# Tuning a nanobody against a DUF3127 domain-containing protein

The target is a DUF3127 domain-containing protein: MEIKGRVVANLGVQKGRSKAGNEWSKATVVVEYGDQYPKKIALDNMKNADSFGALEVGTEGTFHIEVESREFNGRWYTSVNCWKWETTQQAPAQPVQQPVYQQTQAPKDDMGDPLPF

The starting nanobody, numbered sequentially along its chain: QVQLVESGGGLVQAGGSLRLSCAVSGRTSSIAFMGWFRQAPGKEREFVAGIDWNYDVTYVADSAKGRFTISRDNAKNSVYLQMDSLKPEDTALYYCAATAYVNYEDLDDPDEFQYWGQGTQVTVSS

Structure prediction before any mutation:
């Protein structure tokens, strides 16, 4: 399913290593969406956590999500996997510039047309 | 409520390949993470590979990196372990395991898995 919205919080990238040395990463951002009564949803990504976690507050876009709930010991746990996202700003042709500064400048590239909210 | 059945084990010469399958039945919506473990005689079960069903991320133990690949087929409710470049030290009983909840710090700990198959034997001759 798709959510068209704006990033209103970035909770950062959690990183860790299991006891046997398997590395994992999880990025979480909060998107506000909806019309007259906006709602907020926390979106997670593990497969591309550094890229997802680089989205800055104010970024508008379309977020492709999969929502699932699983039962464990009588409790239900819900995951919201954002597996693809598209910013509304036209992507600049900047593959030639890949400094650490560009990682911190990702928000400036969200200058496309805003989605209605 | 989840049942796991492994298949595809057998005898193979070193350098050969096998594909293990884990057929999942019952309440498959209760699975968040699946793994392959192996146990050689006189040794503890060890993690081989795992797949996160929520986030589509895979993990492979260092001893198997570059040789083993874990994948899933949602249409068949199955998880596969493709084993290439097999070595005699890969000889073990291979188990499929699953859990509804992932503690990522312990994603490779057998004590964190709720459901287990019966195992399929892999024997690699020199």
């Amino acid at each position: 399913m798709e959510i068209k919205g704006r990033v209103v919080a970035n909770l950062g990238v959690q990183k860790g290593r299991s006891k046997a040395g398997n590395e994992w990463s999880k990025a979480t951002v909060v998107v506000e969406y909806g019309d007259q009564y906006p709602k907020k949803i926390a979106l997670d990504n593990m497969k591309n956590a550094d890229s997802f976690g680089a989205l800055e507050v104010g970024t508008e876009g379309t977020f492709h999500i999969e929502v699932e709930s699983r039962e464990f010991n009588g409790r239900w746990y819900t995951s919201v996997n954002c597996w693809k996202w598209e910013t509304t700003q036209q992507a600049p042709a900047q593959p030639v510039q890949q400094p650490v500064y560009q990682q911190t400048q990702a928000p400036k590239d969200d200058m496309g047309d805003p989605l209605p909210f | 409520q989840v049942q796991l059945v492994e298949s595809g084990g057998g005898l193979v010469q070193a350098g050969g390949s096998l594909r293990l399958s884990c057929a999942v039945s019952g309440r498959t919506s209760s699975i968040a993470f699946m793994g392959w473990f192996r146990q050689a005689p006189g040794k503890e079960r060890e993690f081989v590979a795992g797949i996160d069903w929520n986030y589509d991320v895979t993990y492979v133990a260092d001893s198997a990196k570059g040789r083993f690949t874990i994948s899933r087929d949602n249409a068949k409710n199955s998880v596969y372990l493709q084993m290439d470049s097999l070595k005699p030290e890969d000889t073990a009983l291979y188990y499929c395991a699953a859990t509804a909840y992932v503690n990522y710090e312990d994603l490779d700990d057998p004590d964190e898995f709720q459901y287990w198959g019966q195992g399929t034997q892999v024997t690699v001759s020199s």

All structures, and all judgments of how a mutation affects binding, are computed rather than measured.

## The margins of the interface

Round 1 tries D52→N in the binder's CDR2, where the aspartate only grazes target M46. The mutation may render the binder far less potent than the starting design, which remains the incumbent, the best design so far. No reliable bound arrangement emerges, and so light a contact does not explain why.

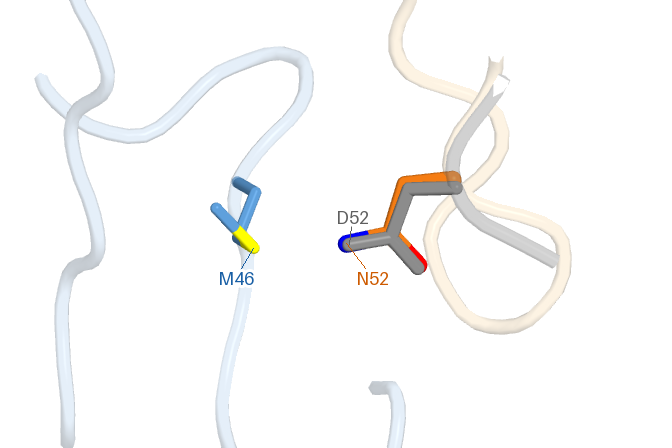
D52→N beside target M46, with the old side chain gray, the new one orange and the target blue. These views use one predicted model apiece and draw its polar contacts as dashes; the description keeps to bonds found in a majority of the models.

Round 2 tries E105→R in CDR3, whose backbone hydrogen-bonds to that of target K19. Predicted binding goes down, and the mutation is dropped. Arginine keeps the backbone bond, so reversing the charge near a lysine may be the cost.

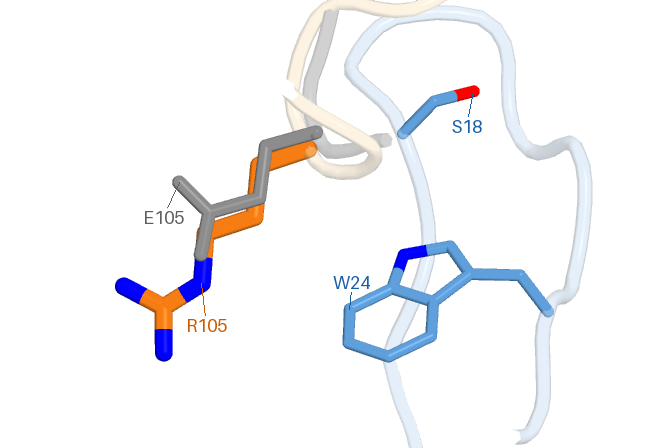
E105→R with target S18 and W24.

Round 3 tries R27→N in CDR1, where the arginine brushes target E71 and W76. This is predicted to leave binding about unchanged, and the incumbent stands. Asparagine makes no lasting contact, suggesting that those touches matter little.

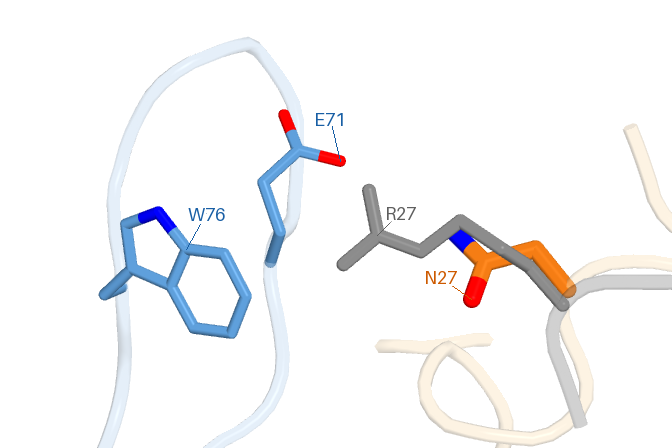
R27→N with target E71 and W76.

## Around target R70

Round 4 tries N54→D in CDR2. The asparagine hydrogen-bonds to target R70 and S79, rests against S79, and makes a backbone hydrogen bond to N81. The mutation may make the binder more potent, and it joins the incumbent. Aspartate keeps the S79 and N81 contacts and forms a salt bridge with R70, which probably outweighs repulsion from nearby target E68. Binder S29 and A32 also engage R70 and binder Y55 reaches S79, while binder A100 eases away from target F72.

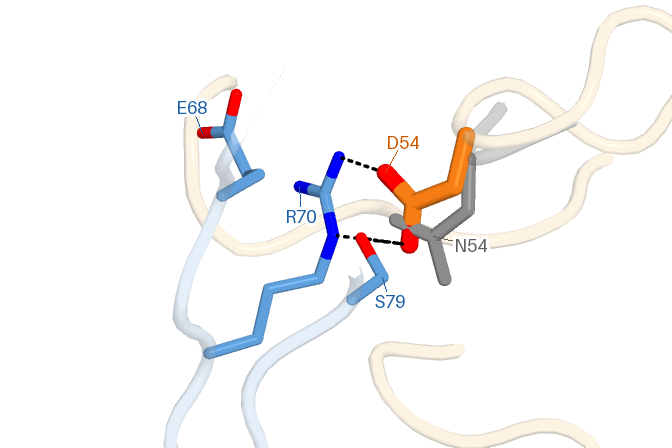
N54→D with target E68, R70 and S79.

Round 5 tries A100→N in CDR3, where the alanine skims target R70, E71 and F72. Computed binding stays about level, so alanine remains. Asparagine hydrogen-bonds to the E71 backbone and leans on F72, but binder A32 loses its contact with R70, perhaps cancelling the gain.

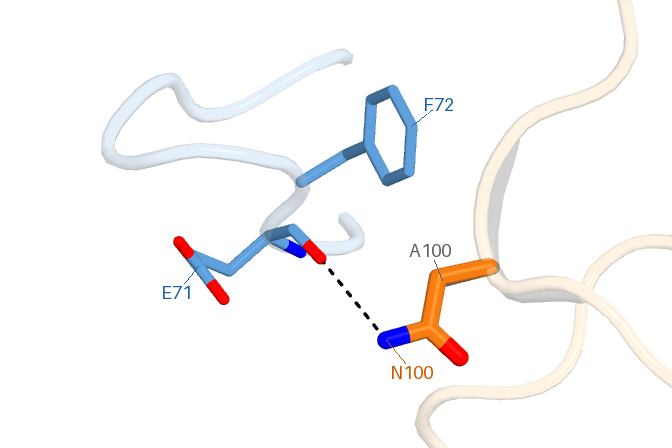
A100→N with target E71 and F72.

## Target S18 to W24 and the flanking contacts

Round 6 tries E105→L, again at the binder's backbone link to target K19. This is predicted to give a poorer binder, and glutamate stays. The backbone bond survives, as it does with arginine. Both replacements remove a negative charge near K19, a plausible common cause.

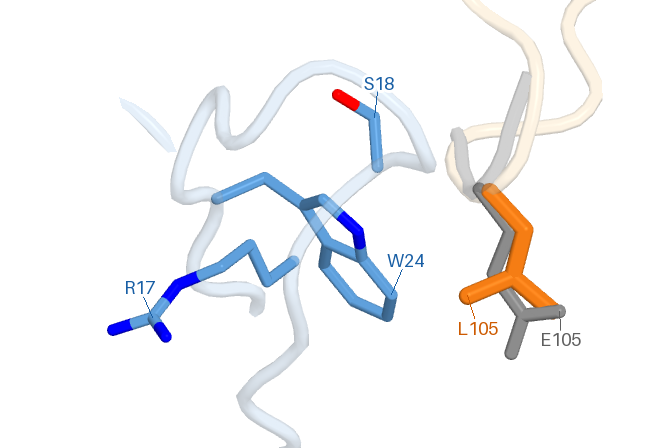
E105→L with target R17, S18 and W24.

Round 7 tries Y59→W in CDR2, where the tyrosine lies against target N22 and W24. The mutation may render the binder more potent than the incumbent, and it is carried forward. Tryptophan keeps those contacts, reaches target M46 and hydrogen-bonds to the backbone of target E23. Its larger ring system probably covers this surface better while offering an NH donor.

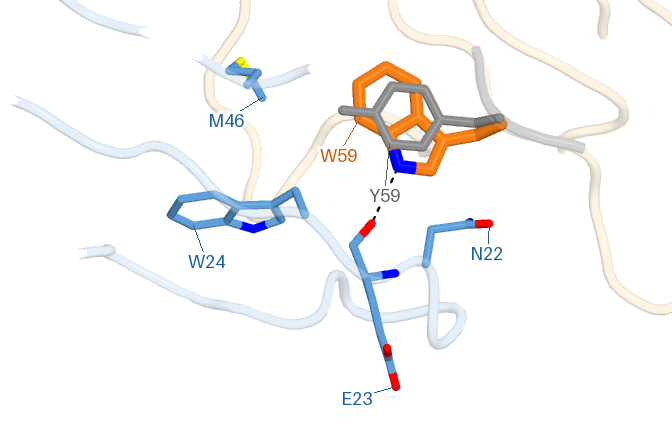
Y59→W with target N22, E23, W24 and M46.

Round 8 combines I31→V/Y101→A/D108→Q. In CDR1, I31 makes a backbone hydrogen bond to target R70. In CDR3, Y101 rests on target F72 and Y77, while D108 hydrogen-bonds to target S18, N22 and the A20 backbone. Predicted binding falls steeply, and the set is discarded. The variant cannot be placed reliably on the target. Losing the aromatic ring or disturbing the aspartate's bonds could be responsible, but the effects cannot be separated.

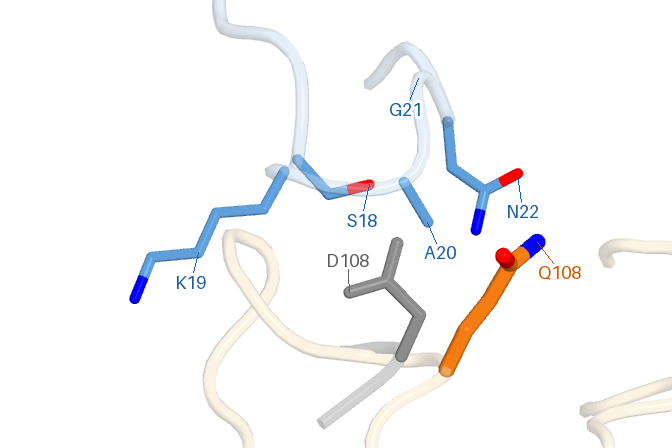
D108→Q with target S18 through N22.

Round 9 combines S30→N/W53→V/L107→M, one in each CDR. Binder S30 grazes target R70, W53 has no consistent partner, and L107 sits against target N22. The set is predicted to give a better binder and becomes the incumbent. N30 hydrogen-bonds to the backbone of target E71, V53 brushes R70, and M107 spans target S18 and N22. The longer reach of asparagine and methionine may help, though no single mutation can be credited.

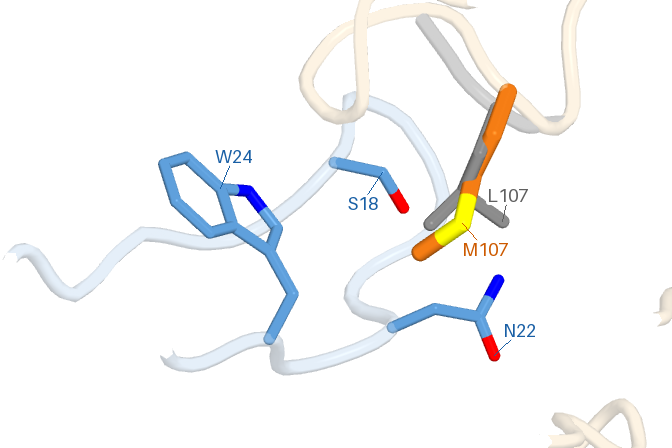
L107→M with target S18, N22 and W24.

## The target strands carrying D44, E71 and S79

Round 10 tries Y55→V in CDR2. The tyrosine nestles among target K26, D44, M46, S79 and N81 and hydrogen-bonds to D44. The mutation may leave the binder far less potent, and it is rejected. Valine retains only M46 and N81, and binder D54 loses its hold on S79 and N81, although binder F47 now meets target N22. The tyrosine probably both fills this site and steadies its neighbor.

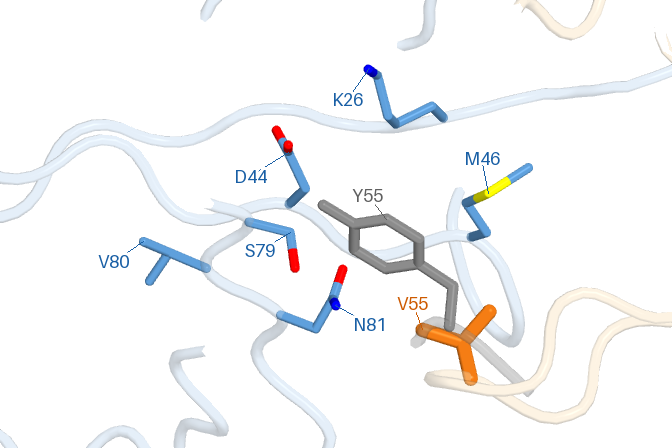
Y55→V with target K26, D44, M46, S79 and N81.

Round 11 tries D54→Y, replacing the aspartate that pairs with target R70 and bonds to S79 and N81. Modelled binding drops sharply, so aspartate stays. Tyrosine contacts target E66, E68, S79 and N81, with hydrogen bonds to the target backbone, but the salt bridge is gone and the binder shifts. Binder S29 loses R70, and binder Y55 loses S79. The ring appears too bulky for the original fit.

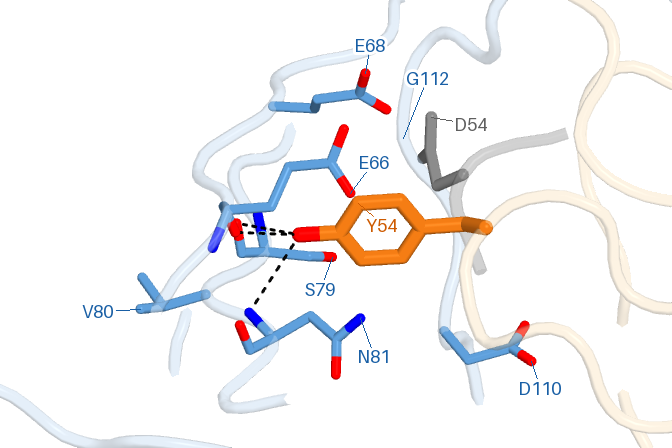
D54→Y with target E66, E68, S79 and N81.

Round 12 tries N30→K in CDR1, where the asparagine bonds to the backbone of target E71. Binding is predicted to be essentially unchanged, and the incumbent keeps N30. Lysine forms a salt bridge with E71 while binder A32 comes off target R70, apparently an even trade.

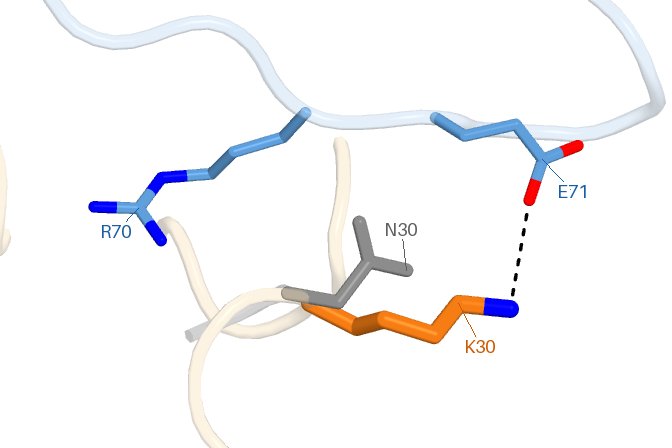
N30→K with target R70 and E71.

## Across the CDR2 and CDR3 footprint

Round 13 combines Y55→R/Y101→S/D108→Y. Binder Y55 occupies the site around target D44, Y101 meets target F72 and Y77, and D108 bonds to target S18, A20 and N22. Together the mutations may render the binder far less potent, and none is kept. No dependable complex is predicted, plausibly because separate anchors are disturbed at once.

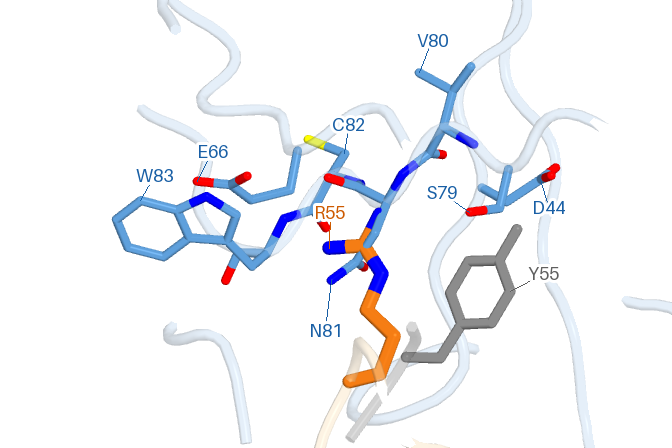
Y55→R, overlaid on the earlier design's pose, with target D44, E66 and S79 through W83.

Round 14 combines V53→R/E105→P/D108→A. Binder V53 lightly touches target R70, E105 pairs with the backbone of target K19, and D108 bonds to the target residues around it. Computed binding goes far down, and the incumbent stands. The new contacts are uncertain because no clear placement emerges. Proline lacks a backbone NH, alanine cannot make aspartate's side-chain bonds, and arginine could repel R70, so any of them might contribute.

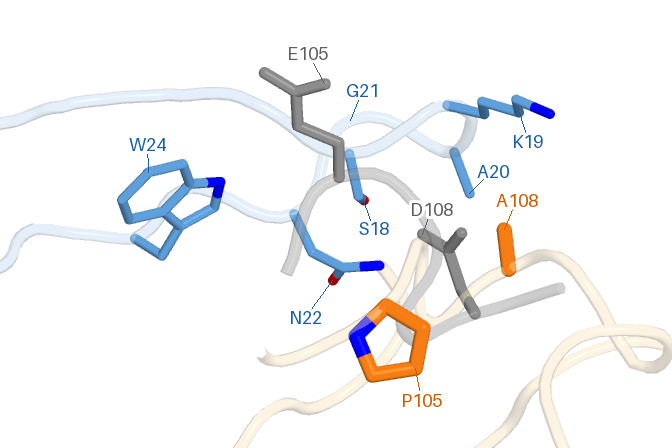
E105→P/D108→A, overlaid on the earlier design's pose, with target S18 through N22 and W24.

Round 15 tries D106→G in CDR3, where the aspartate forms a salt bridge with target K19. This is predicted to leave an about equally good binder, and D106 is retained. Glycine holds no stable contact, which suggests that the bridge adds little, as is common for charge pairs exposed to water.

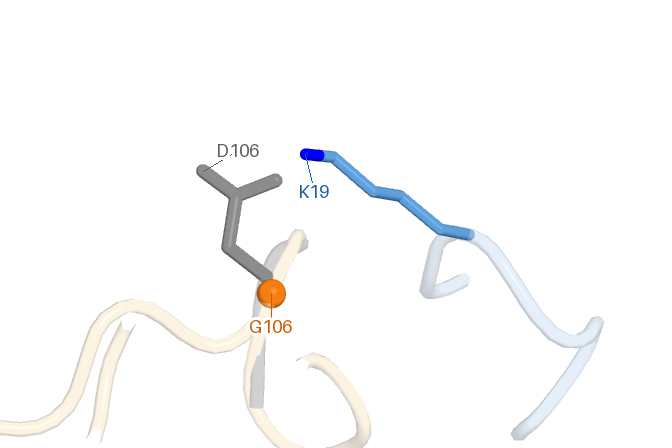
D106→G with target K19.

Round 16 combines N30→H/Y55→E/Y104→R. Binder N30 bonds to the backbone of target E71, Y55 bonds to target D44, and Y104 in CDR3 lies against target W24 and M46. The set may make the binder much less potent, and it is set aside. With no trustworthy bound structure, the cause stays open. Glutamate could repel D44, and arginine may suit the nonpolar W24 and M46 surface poorly.

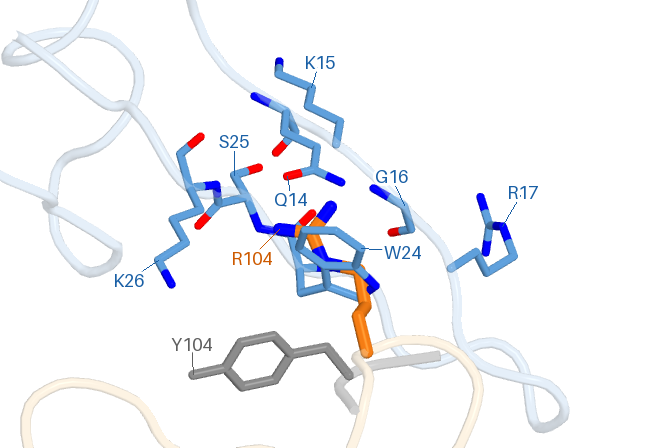
Y104→R, overlaid on the earlier design's pose, with target Q14 through R17 and W24 through K26.

## The target's aromatic surfaces

Round 17 tries Y101→Q, where the CDR3 ring rests against target F72 and Y77. Expected binding goes down, and tyrosine stays. Glutamine touches the same residues, but a flexible polar amide probably matches aromatic surfaces less well than another ring does.

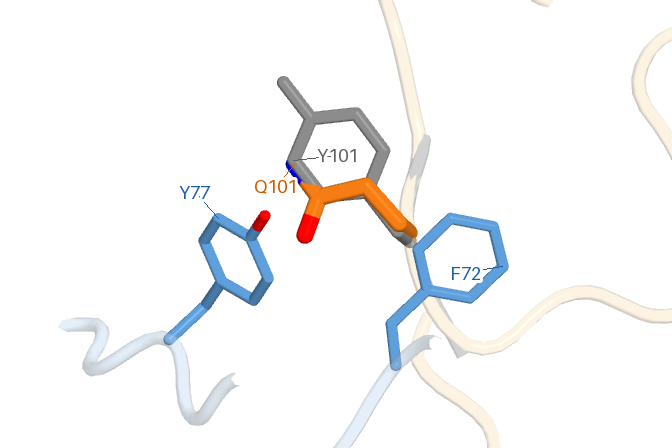
Y101→Q with target F72 and Y77.

Round 18 tries W59→M. The tryptophan covers target N22, W24 and M46 and bonds to the E23 backbone. The mutation is predicted to give a far poorer binder and is not kept. Methionine only grazes E23, and a new contact between binder F47 and target N22 does not appear to compensate. Taken with round 7, this suggests that the site rewards a broad, flat ring.

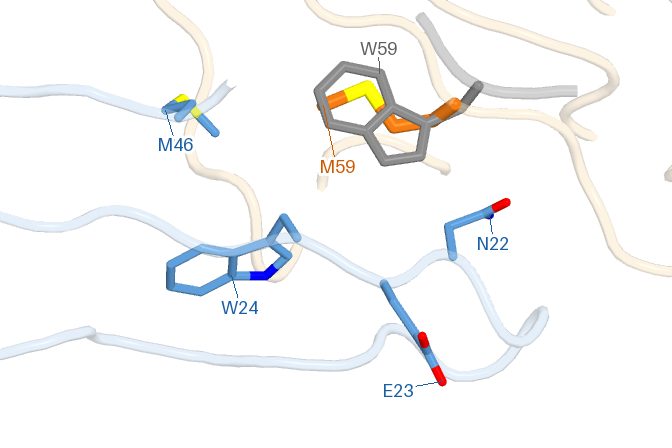
W59→M with target N22, E23, W24 and M46.

## The whole interface

The best design carries S30→N/W53→V/N54→D/Y59→W/L107→M. It is predicted to bind far better than the start, with a confidently modelled interface.

Its sequence: QVQLVESGGGLVQAGGSLRLSCAVSGRTSNIAFMGWFRQAPGKEREFVAGIDVDYDVTWVADSAKGRFTISRDNAKNSVYLQMDSLKPEDTALYYCAATAYVNYEDMDDPDEFQYWGQGTQVTVSS

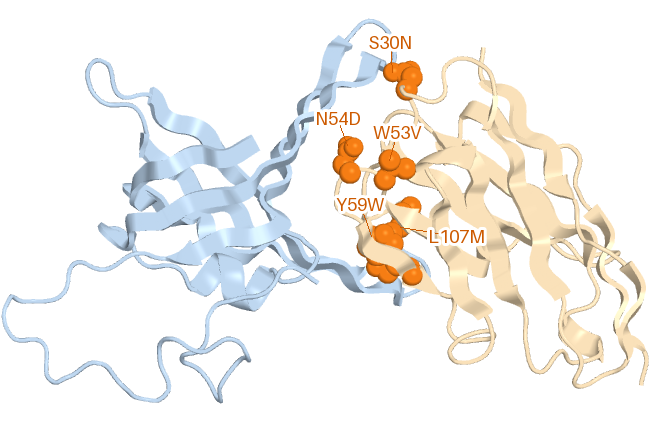
The final complex, with the target pale blue, the binder pale orange and side chains that differ from the start as orange spheres.

The predictions favor a binder anchored by CDR2: a small acidic side chain at 54 facing target R70, tyrosine at 55 reaching target D44, and tryptophan at 59 across target N22, W24 and M46. They also favor keeping binder D52, although its contacts do not show why.

In CDR3, they favor an aromatic ring at 101 against target F72 and Y77, and glutamate at 105 near target K19. Binder Y104 and D108 look worth keeping, as do V53 and M107, but these are tested only in combinations. Binder positions 27, 30, 100 and 106 tolerate the single mutations tried, so gaining or losing a contact there need not change predicted binding.

The changes to avoid, on these predictions, are bulk at binder position 54, loss of the rings at 55, 59 or 101, and removal of the negative charge at 52 or 105.